# A nanobody interface with Ureaplasma UU142

A phenylalanine projects from a helix of the UPF0122 protein UU142 from Ureaplasma, and two loops of a nanobody gather around its ring. UU142 is the target here, and the nanobody is the binder. Every structure and every effect on binding described below comes from computer prediction, not from measurement.

Target sequence: MLNKNKRWYLIALYDIYQGLLTTKQCEYFNLHYFKDLSFSEIAELKEISKSAISDCLNKVCDQLLKYEQALLIYEKNKKRNDLYTLINDSELVKKLKDI

Starting nanobody: EVQLLESGGGEVQPGGSLRLSCAASGFKRPPLYMSWYRQAPGKQREWVSTILIGGSTLYAESVKGRFTISRDNAKNTLYLQMSSLRAEDTAVYYCAAYVMSDDDDDDDDDGYKDYWGQGTLVTVKP

A model of the two together, with the target as the first chain:
């Protein structure tokens, strides 16, 4: 079964860390989270067991959480974006987001 | 208030091209991701493509190599460039955006909300 963490949070971490996942892991994540296929539908499409899909996606979710625990990229981006709302200079904000 | 307004649909011959636009307004935070979906008459809504806030692009297998999703952040506009169109691409195309909610209880909340446009019709003549 999938991790109980919020879906939006897992998607945000995927955006940051997907380059650290295998091609197959990304494919299964995309099918479930963006194409909205159930585990049964993915299992039928890929001709594998439902438990294999569940195991893969649980591992992906655990890995994404582990990466953020170590690297804090999402949390630091969140803090920077909060600070940007205090800046009146839109060109400066654009430059800051490029770093 | 959040608004998504699709445009650019129309009739086209097989092999033709169209560019769909989705003008977005009213967001307090940038969407986490935006997507295109389509729905042909009598069928379930089908995911087409997604662009993540970080710029990653994702495509359904049926449209890879023919469709390109992009976003103009200055204009707050999502695009879908469609080429090599086929009869099976005929559908109403919907723009969707997904944002974190403004709830101040971030970690304990499902905390996100989806918004949808009303759709734009693409017809590829047989």
């Amino acid at each position: 079964m999938l991790n109980k963490n919020k879906r939006w949070y897992l998607i945000a971490l995927y955006d940051i860390y997907q380059g650290l996942l295998t091609t197959k892991q990304c494919e299964y994540f995309n099918l479930h989270y963006f194409k909205d296929l159930s585990f049964s539908e993915i299992a039928e499409l890929k001709e594998i067991s439902k438990s294999a899909i569940s195991d893969c996606l649980n591992k992906v979710c655990d890995q994404l959480l582990k990466y953020e625990q170590a690297l804090l990229i999402y949390e630091k981006n969140k803090k920077r974006n909060d600070l940007y709302t205090l800046i009146n200079d839109s060109e400066l904000v654009k430059k800051l987001k490029d770093i | 208030e959040v608004q998504l307004l699709e445009s650019g649909g129309g009739e086209v011959q097989p092999g033709g091209s169209l560019r769909l636009s989705c003008a977005a307004s009213g967001f307090k935070r940038p969407p986490l991701y935006m997507s295109w979906y389509r729905q042909a008459p009598g069928k379930q809504r089908e995911w087409v493509s997604t662009i993540l806030i970080g710029g990653s692009t994702l495509y359904a297998e049926s449209v890879k190599g023919r469709f390109t999703i992009s976003r103009d952040n200055a204009k707050n506009t999502l695009y879908l460039q469609m080429s090599s169109l086929r009869a099976e691409d005929t559908a109403v195309y919907y723009c969707a955006a997904y944002v974190m909610s403004d709830d101040d209880d971030d970690d304990d909340d499902d905390g996100y909300k989806d918004y949808w446009g009303q759709g734009t019709l693409v017809t590829v003549k047989p």

Residues are numbered sequentially along each chain, without an antibody numbering scheme. The phenylalanine is target F34, initially surrounded by binder Y33 from CDR1 and T50, L52 and L58 from CDR2. On another helix, target R7, W8, I11 and A12 meet CDR1 and CDR3, while D15 and Q18 form hydrogen bonds with CDR2. Target K35 and D36 face the nanobody framework.

Each mutant is built from, and compared with, the best design so far, called the template. All mutations are in the binder.

## CDR2 around target Q18 and F34

Q: What is I53F+S56V predicted to do to binding?

A: It weakens predicted binding. In the template, binder I53 only grazes target D15, while binder S56 forms a hydrogen bond with target Q18. The mutant cannot be placed reliably, so its contacts are unknown. Valine lacks serine's hydroxyl and phenylalanine adds bulk near an acidic side chain, so either could be responsible.

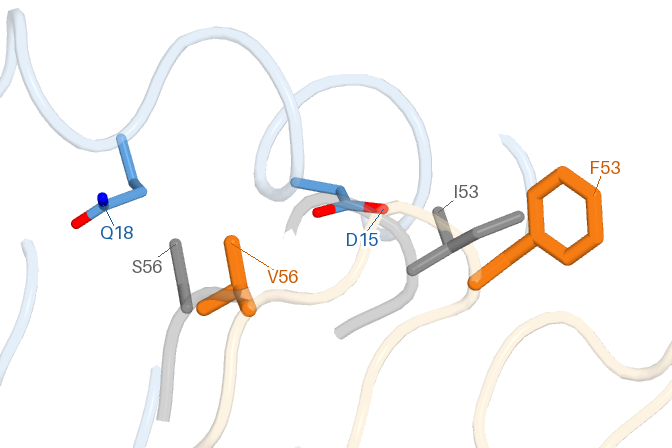
S56V and I53F near target D15 and Q18, with old side chains in gray, new ones in orange and target residues in blue. The close-ups each come from a single predicted structure, whose polar contacts are dashed; the text counts only contacts that most of the models share.

Q: Is the S56D+L58R mutant predicted to be a stronger binder?

A: No, it is predicted to be weaker. Binder S56 bonds to target Q18, and binder L58 rests against target N30 and F34. With both replaced, no dependable binding arrangement emerges. Charged groups are costly to pull out of water, which may make them a poor match for this uncharged patch.

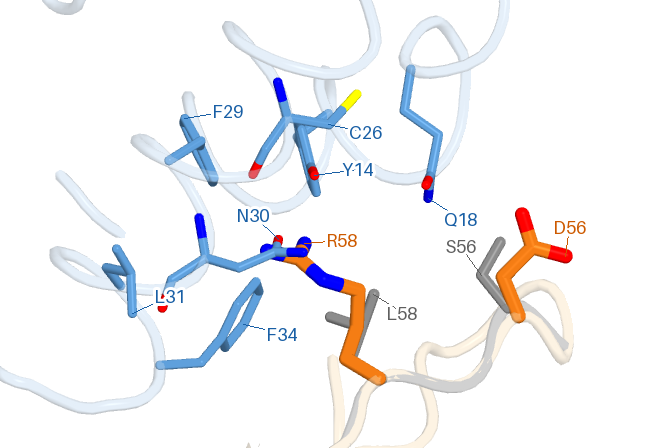
L58R and S56D overlaid on the template's pose, with target residues including Q18, N30 and F34.

## CDR1 and CDR3 along the helix bearing target W8

Q: Is Y33H+D105E expected to be affinity-enhancing or affinity-reducing?

A: It is expected to be reducing. Binder Y33 spans target I11 and F34, whereas binder D105 merely brushes target K6. The mutant's position on the target is uncertain. A smaller, more polar ring between hydrophobic residues seems the likelier cause, although the mutations are not tested apart.

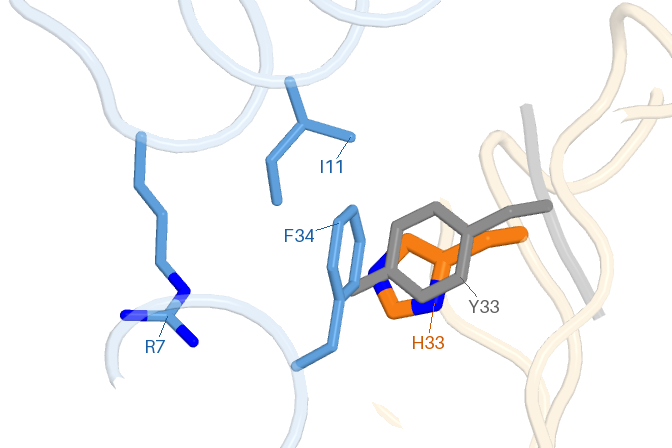
Y33H with target R7, I11 and F34.

Q: Is the Y33W+D106R mutant modelled as worse at binding than the template?

A: No, it is modelled as about equivalent, and the template stays. Binder W33 keeps the contacts with target I11 and F34 and also reaches W8. Binder R106, like the aspartate before it, only skims target K6. Meanwhile, binder L32 loses target I11 and binder Y112 loses its hydrogen bond to target R7, which may offset whatever the larger ring adds.

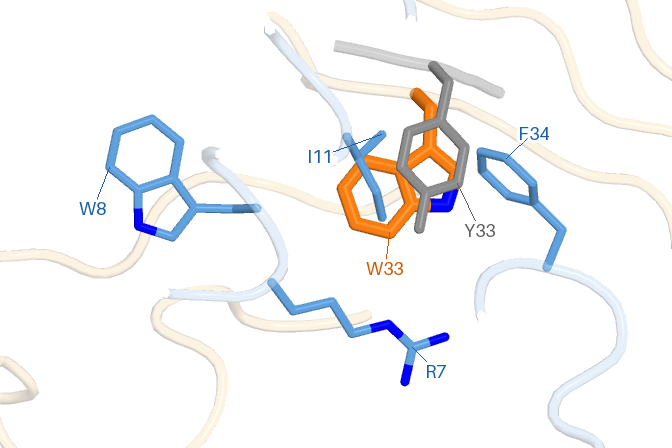
Y33W with target R7, W8, I11 and F34.

Q: What does L32K+Y112R do to computed binding?

A: It weakens computed binding. Binder L32 lies against target W8, I11 and A12, while binder Y112 covers target R7 and W8 and hydrogen-bonds to R7. No trustworthy placement is found for the mutant. Lysine on a nonpolar patch and arginine beside another arginine are both plausible liabilities.

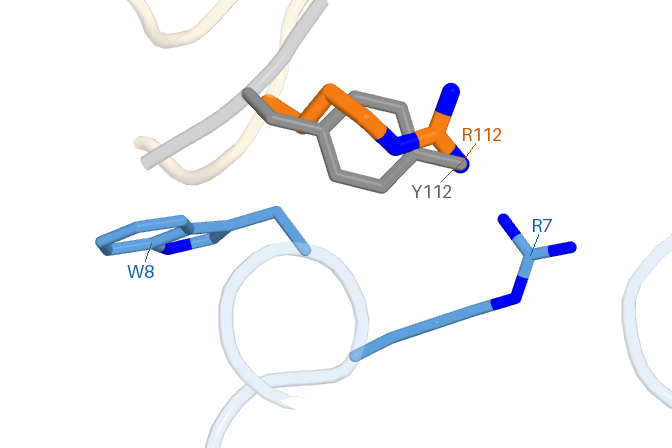
Y112R overlaid on the template's pose, beside target R7 and W8.

## The face between target D15 and F34, and its flanks

Q: Is the I53L mutant predicted to be a stronger binder?

A: Yes, it is predicted to be stronger. Where binder I53 hardly meets target D15, L53 forms a hydrogen bond to it through its backbone, although binder L32 loses contact with target I11. Leucine branches farther from the main chain than isoleucine, which may let the loop settle into a better geometry. I53L joins the template.

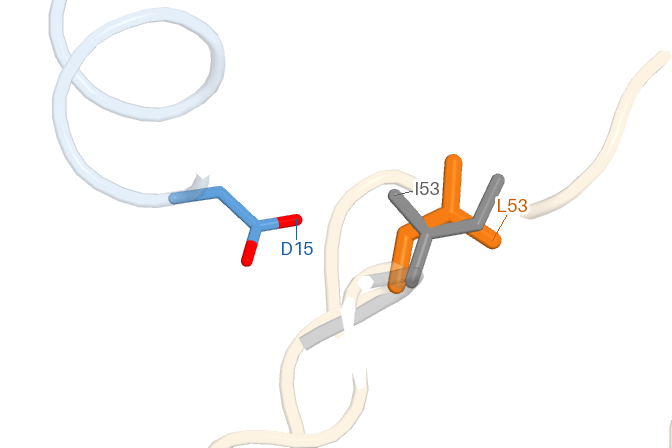
I53L beside target D15.

Q: Is L58V+G111L expected to enhance or reduce affinity?

A: It is expected to reduce it. Binder V58 still meets target N30 and F34. Binder G111 has a faint contact with target W8, but L111 finds no consistent partner, while binder L32 gains contacts with target I11 and A12. These contacts do not readily explain the decline. The shorter valine may fit less snugly, or CDR3 may need glycine's flexibility.

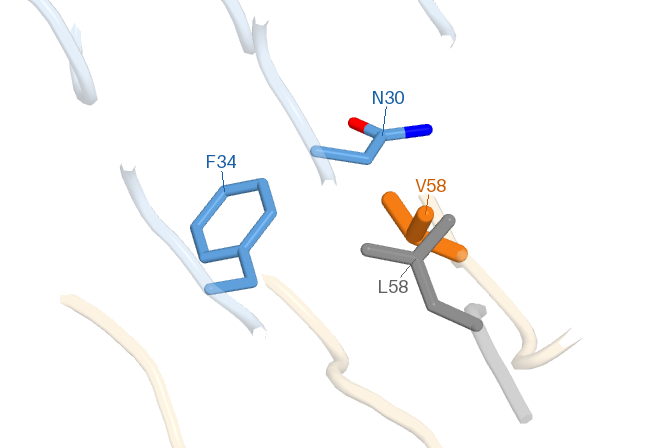
L58V with target N30 and F34.

Q: Is the Y33G+D110Q mutant predicted to bind worse than the template?

A: Yes, far worse in the prediction. The template sets binder Y33 against target I11 and F34, and binder D110 against target R7. The mutant has no well-defined place on the target. Glycine removes the whole ring, probably leaving a gap, and glutamine removes a negative charge beside arginine. Both may contribute.

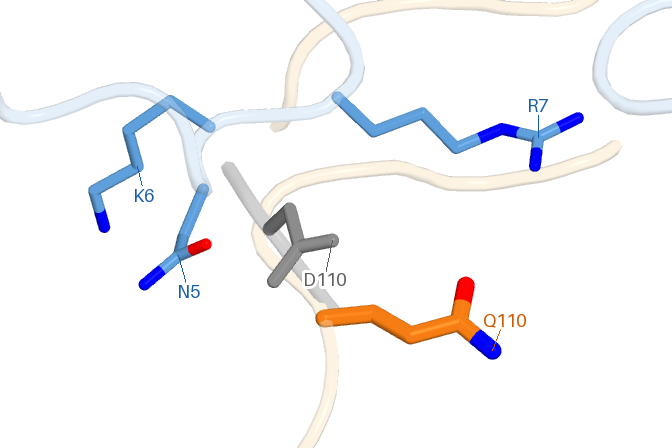
D110Q overlaid on the template's pose, with target N5, K6 and R7.

Q: What does L58Y do to modelled binding?

A: It greatly weakens modelled binding. Binder L58 fits against target N30 and F34, but with tyrosine there the complex can no longer be modelled reliably. This single mutation shows that position 58 matters in its own right. The longer, rigid side chain probably does not fit the space that leucine fills.

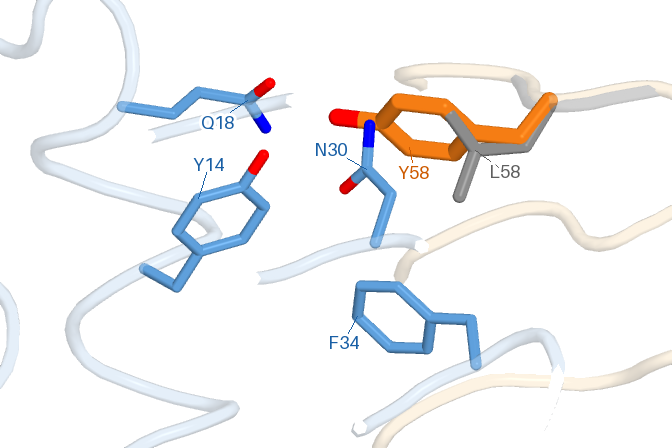
L58Y overlaid on the template's pose, with target Y14, Q18, N30 and F34.

Q: Is the L32V+G55R mutant predicted to be a stronger binder?

A: No, it is predicted to be much weaker. Binder L32 leans on target W8, and binder G55 sits at the edge of target D15. The mutant's contacts cannot be assigned. Arginine near aspartate looks attractive, but a tight turn may depend on glycine, and valine may be too short to cover target W8.

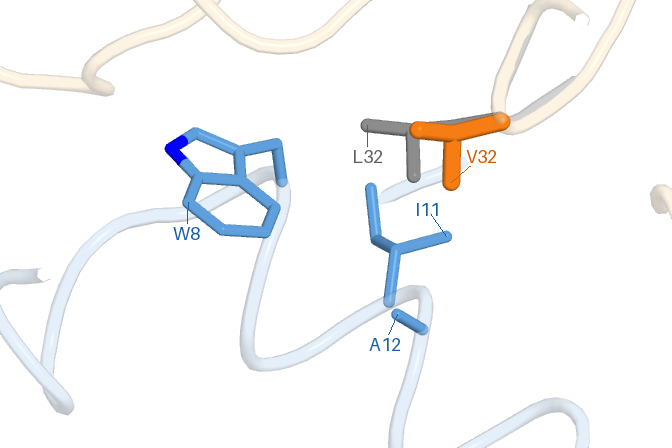
L32V with target W8, I11 and A12.

Q: Is L52K+L58D expected to be affinity-enhancing or affinity-reducing?

A: It is expected to be strongly reducing. Both binder leucines contact target F34, with L52 also meeting target D15 and L58 meeting target N30. The mutant yields no convincing complex. Lysine might in principle pair with D15, but losing the nonpolar cover around F34 probably outweighs any such attraction.

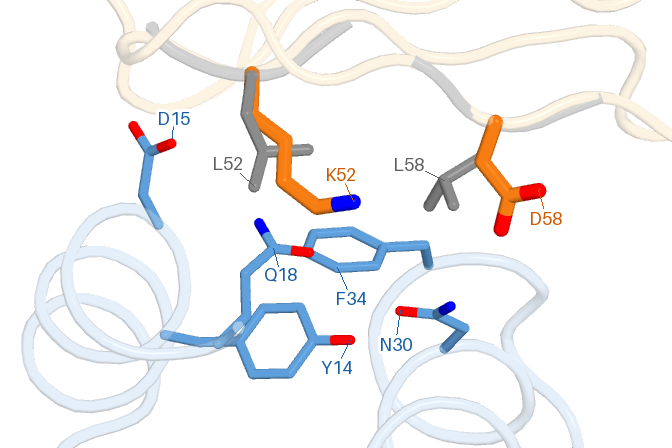
L52K and L58D overlaid on the template's pose, with target residues including D15, N30 and F34.

Q: Is the G55N+L58W mutant computed to bind worse than the template?

A: Yes, it is computed to be far worse. The mutations replace the glycine near target D15 and the leucine against target N30 and F34, and the resulting orientation is unclear. Crowding by tryptophan would agree with the L58Y result, although asparagine at binder position 55 may share the blame.

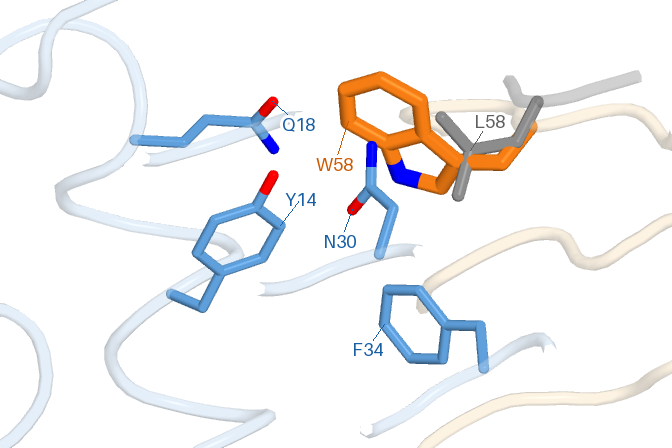
L58W with target Y14, Q18, N30 and F34.

## CDR3 and CDR1, from target D36 to W8

Q: What is Y98F+D114R predicted to do to binding?

A: It strengthens predicted binding. Neither tyrosine nor phenylalanine at binder position 98 keeps a regular contact with the target. Binder D114 has none either, but R114 forms a salt bridge with target D36, and binder L32 picks up target A12. The new charge pair is the likeliest explanation, though an indirect effect of Y98F cannot be excluded. Both mutations join the template.

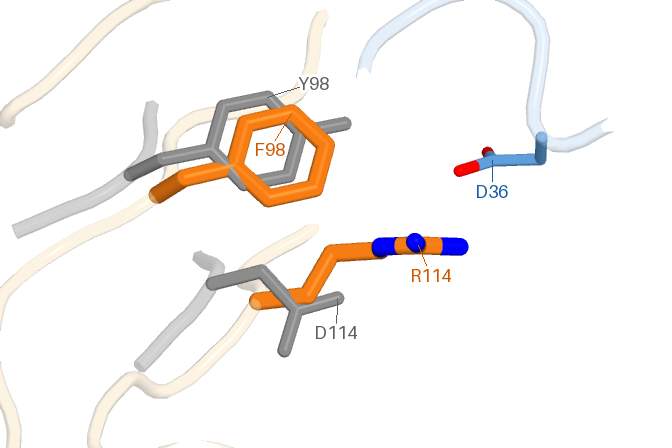
D114R and Y98F with target D36.

Q: Is the Y33F+Y112L mutant predicted to be a stronger binder?

A: Yes, it is predicted to be stronger. Binder F33 keeps the contacts with target I11 and F34. Binder L112 still lies against target R7 and W8, without tyrosine's hydrogen bond. Elsewhere, binder D110 gains target K6 and binder L32 loses target A12. Nonpolar fit may count for more here than the hydroxyl groups do. Both mutations are carried forward.

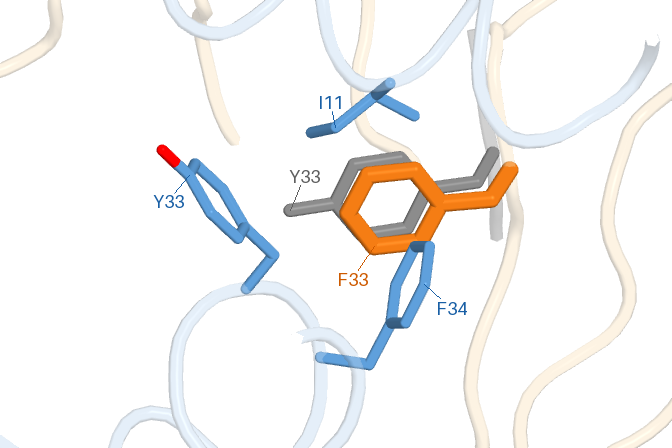
Binder Y33F with target I11, F34 and the target's own Y33.

Q: Is L112Y expected to enhance or reduce affinity?

A: It is expected to reduce it. Tyrosine keeps leucine's contacts with target R7 and W8, restores the hydrogen bond to R7 and reaches I11. Binder D110 gains a salt bridge with target R7 but loses target K6. The contacts look richer, so they do not explain the outcome. This reversal does isolate position 112: with binder F33 present, the prediction favors leucine, which stays.

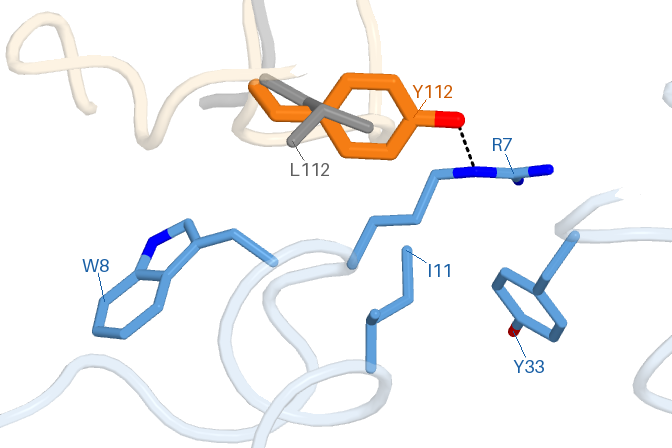
L112Y with target R7, W8, I11 and Y33.

Q: Is the L32I mutant predicted to bind worse than the template?

A: Yes, it is predicted to be worse. Binder I32 keeps leucine's contact with target W8 and adds target I11, while binder D110 loses target K6. Branching next to the backbone may shift the loops slightly. The K6 contact also disappears with L112Y, but that does not establish it as the cause.

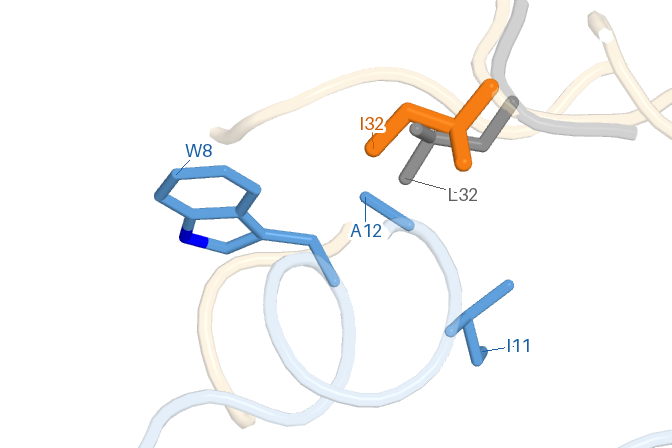
L32I with target W8, I11 and A12.

## The whole interface

The best design of the series carries Y33F+I53L+Y98F+Y112L+D114R. It is predicted to bind far better than the starting nanobody, and its modelled interface is moderately confident.

Final nanobody: EVQLLESGGGEVQPGGSLRLSCAASGFKRPPLFMSWYRQAPGKQREWVSTILLGGSTLYAESVKGRFTISRDNAKNTLYLQMSSLRAEDTAVYYCAAFVMSDDDDDDDDDGLKRYWGQGTLVTVKP

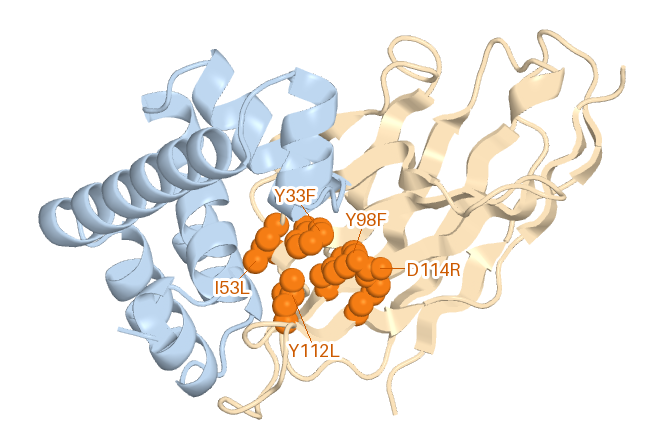
The final complex, with the target in pale blue, the binder in pale orange and side chains that differ from the start as orange spheres.

The predictions favor a closely fitted nonpolar collar around target F34, made of an aromatic ring at binder position 33 and leucines at 52 and 58. Phenylalanine, tyrosine and tryptophan are all accommodated at 33, whereas every mutant that replaces L58 falls behind. Against target W8, the predictions prefer leucine at binder positions 32 and 112, alongside the unchanged M100.

Polar partners border this core. Target D15 takes a hydrogen bond from the CDR2 backbone, where leucine is favored over isoleucine at 53, and target Q18 takes one from binder S56. Binder D110 lies against target K6 and R7, while binder Y37 and the positively charged R114 engage target D36.

The predictions argue against large rings at binder position 58 and, on the less direct evidence of paired mutations, against charges on the nonpolar patches or the loss of G55, S56 or the ring at 33. An added contact or hydrogen bond does not by itself mean better predicted binding.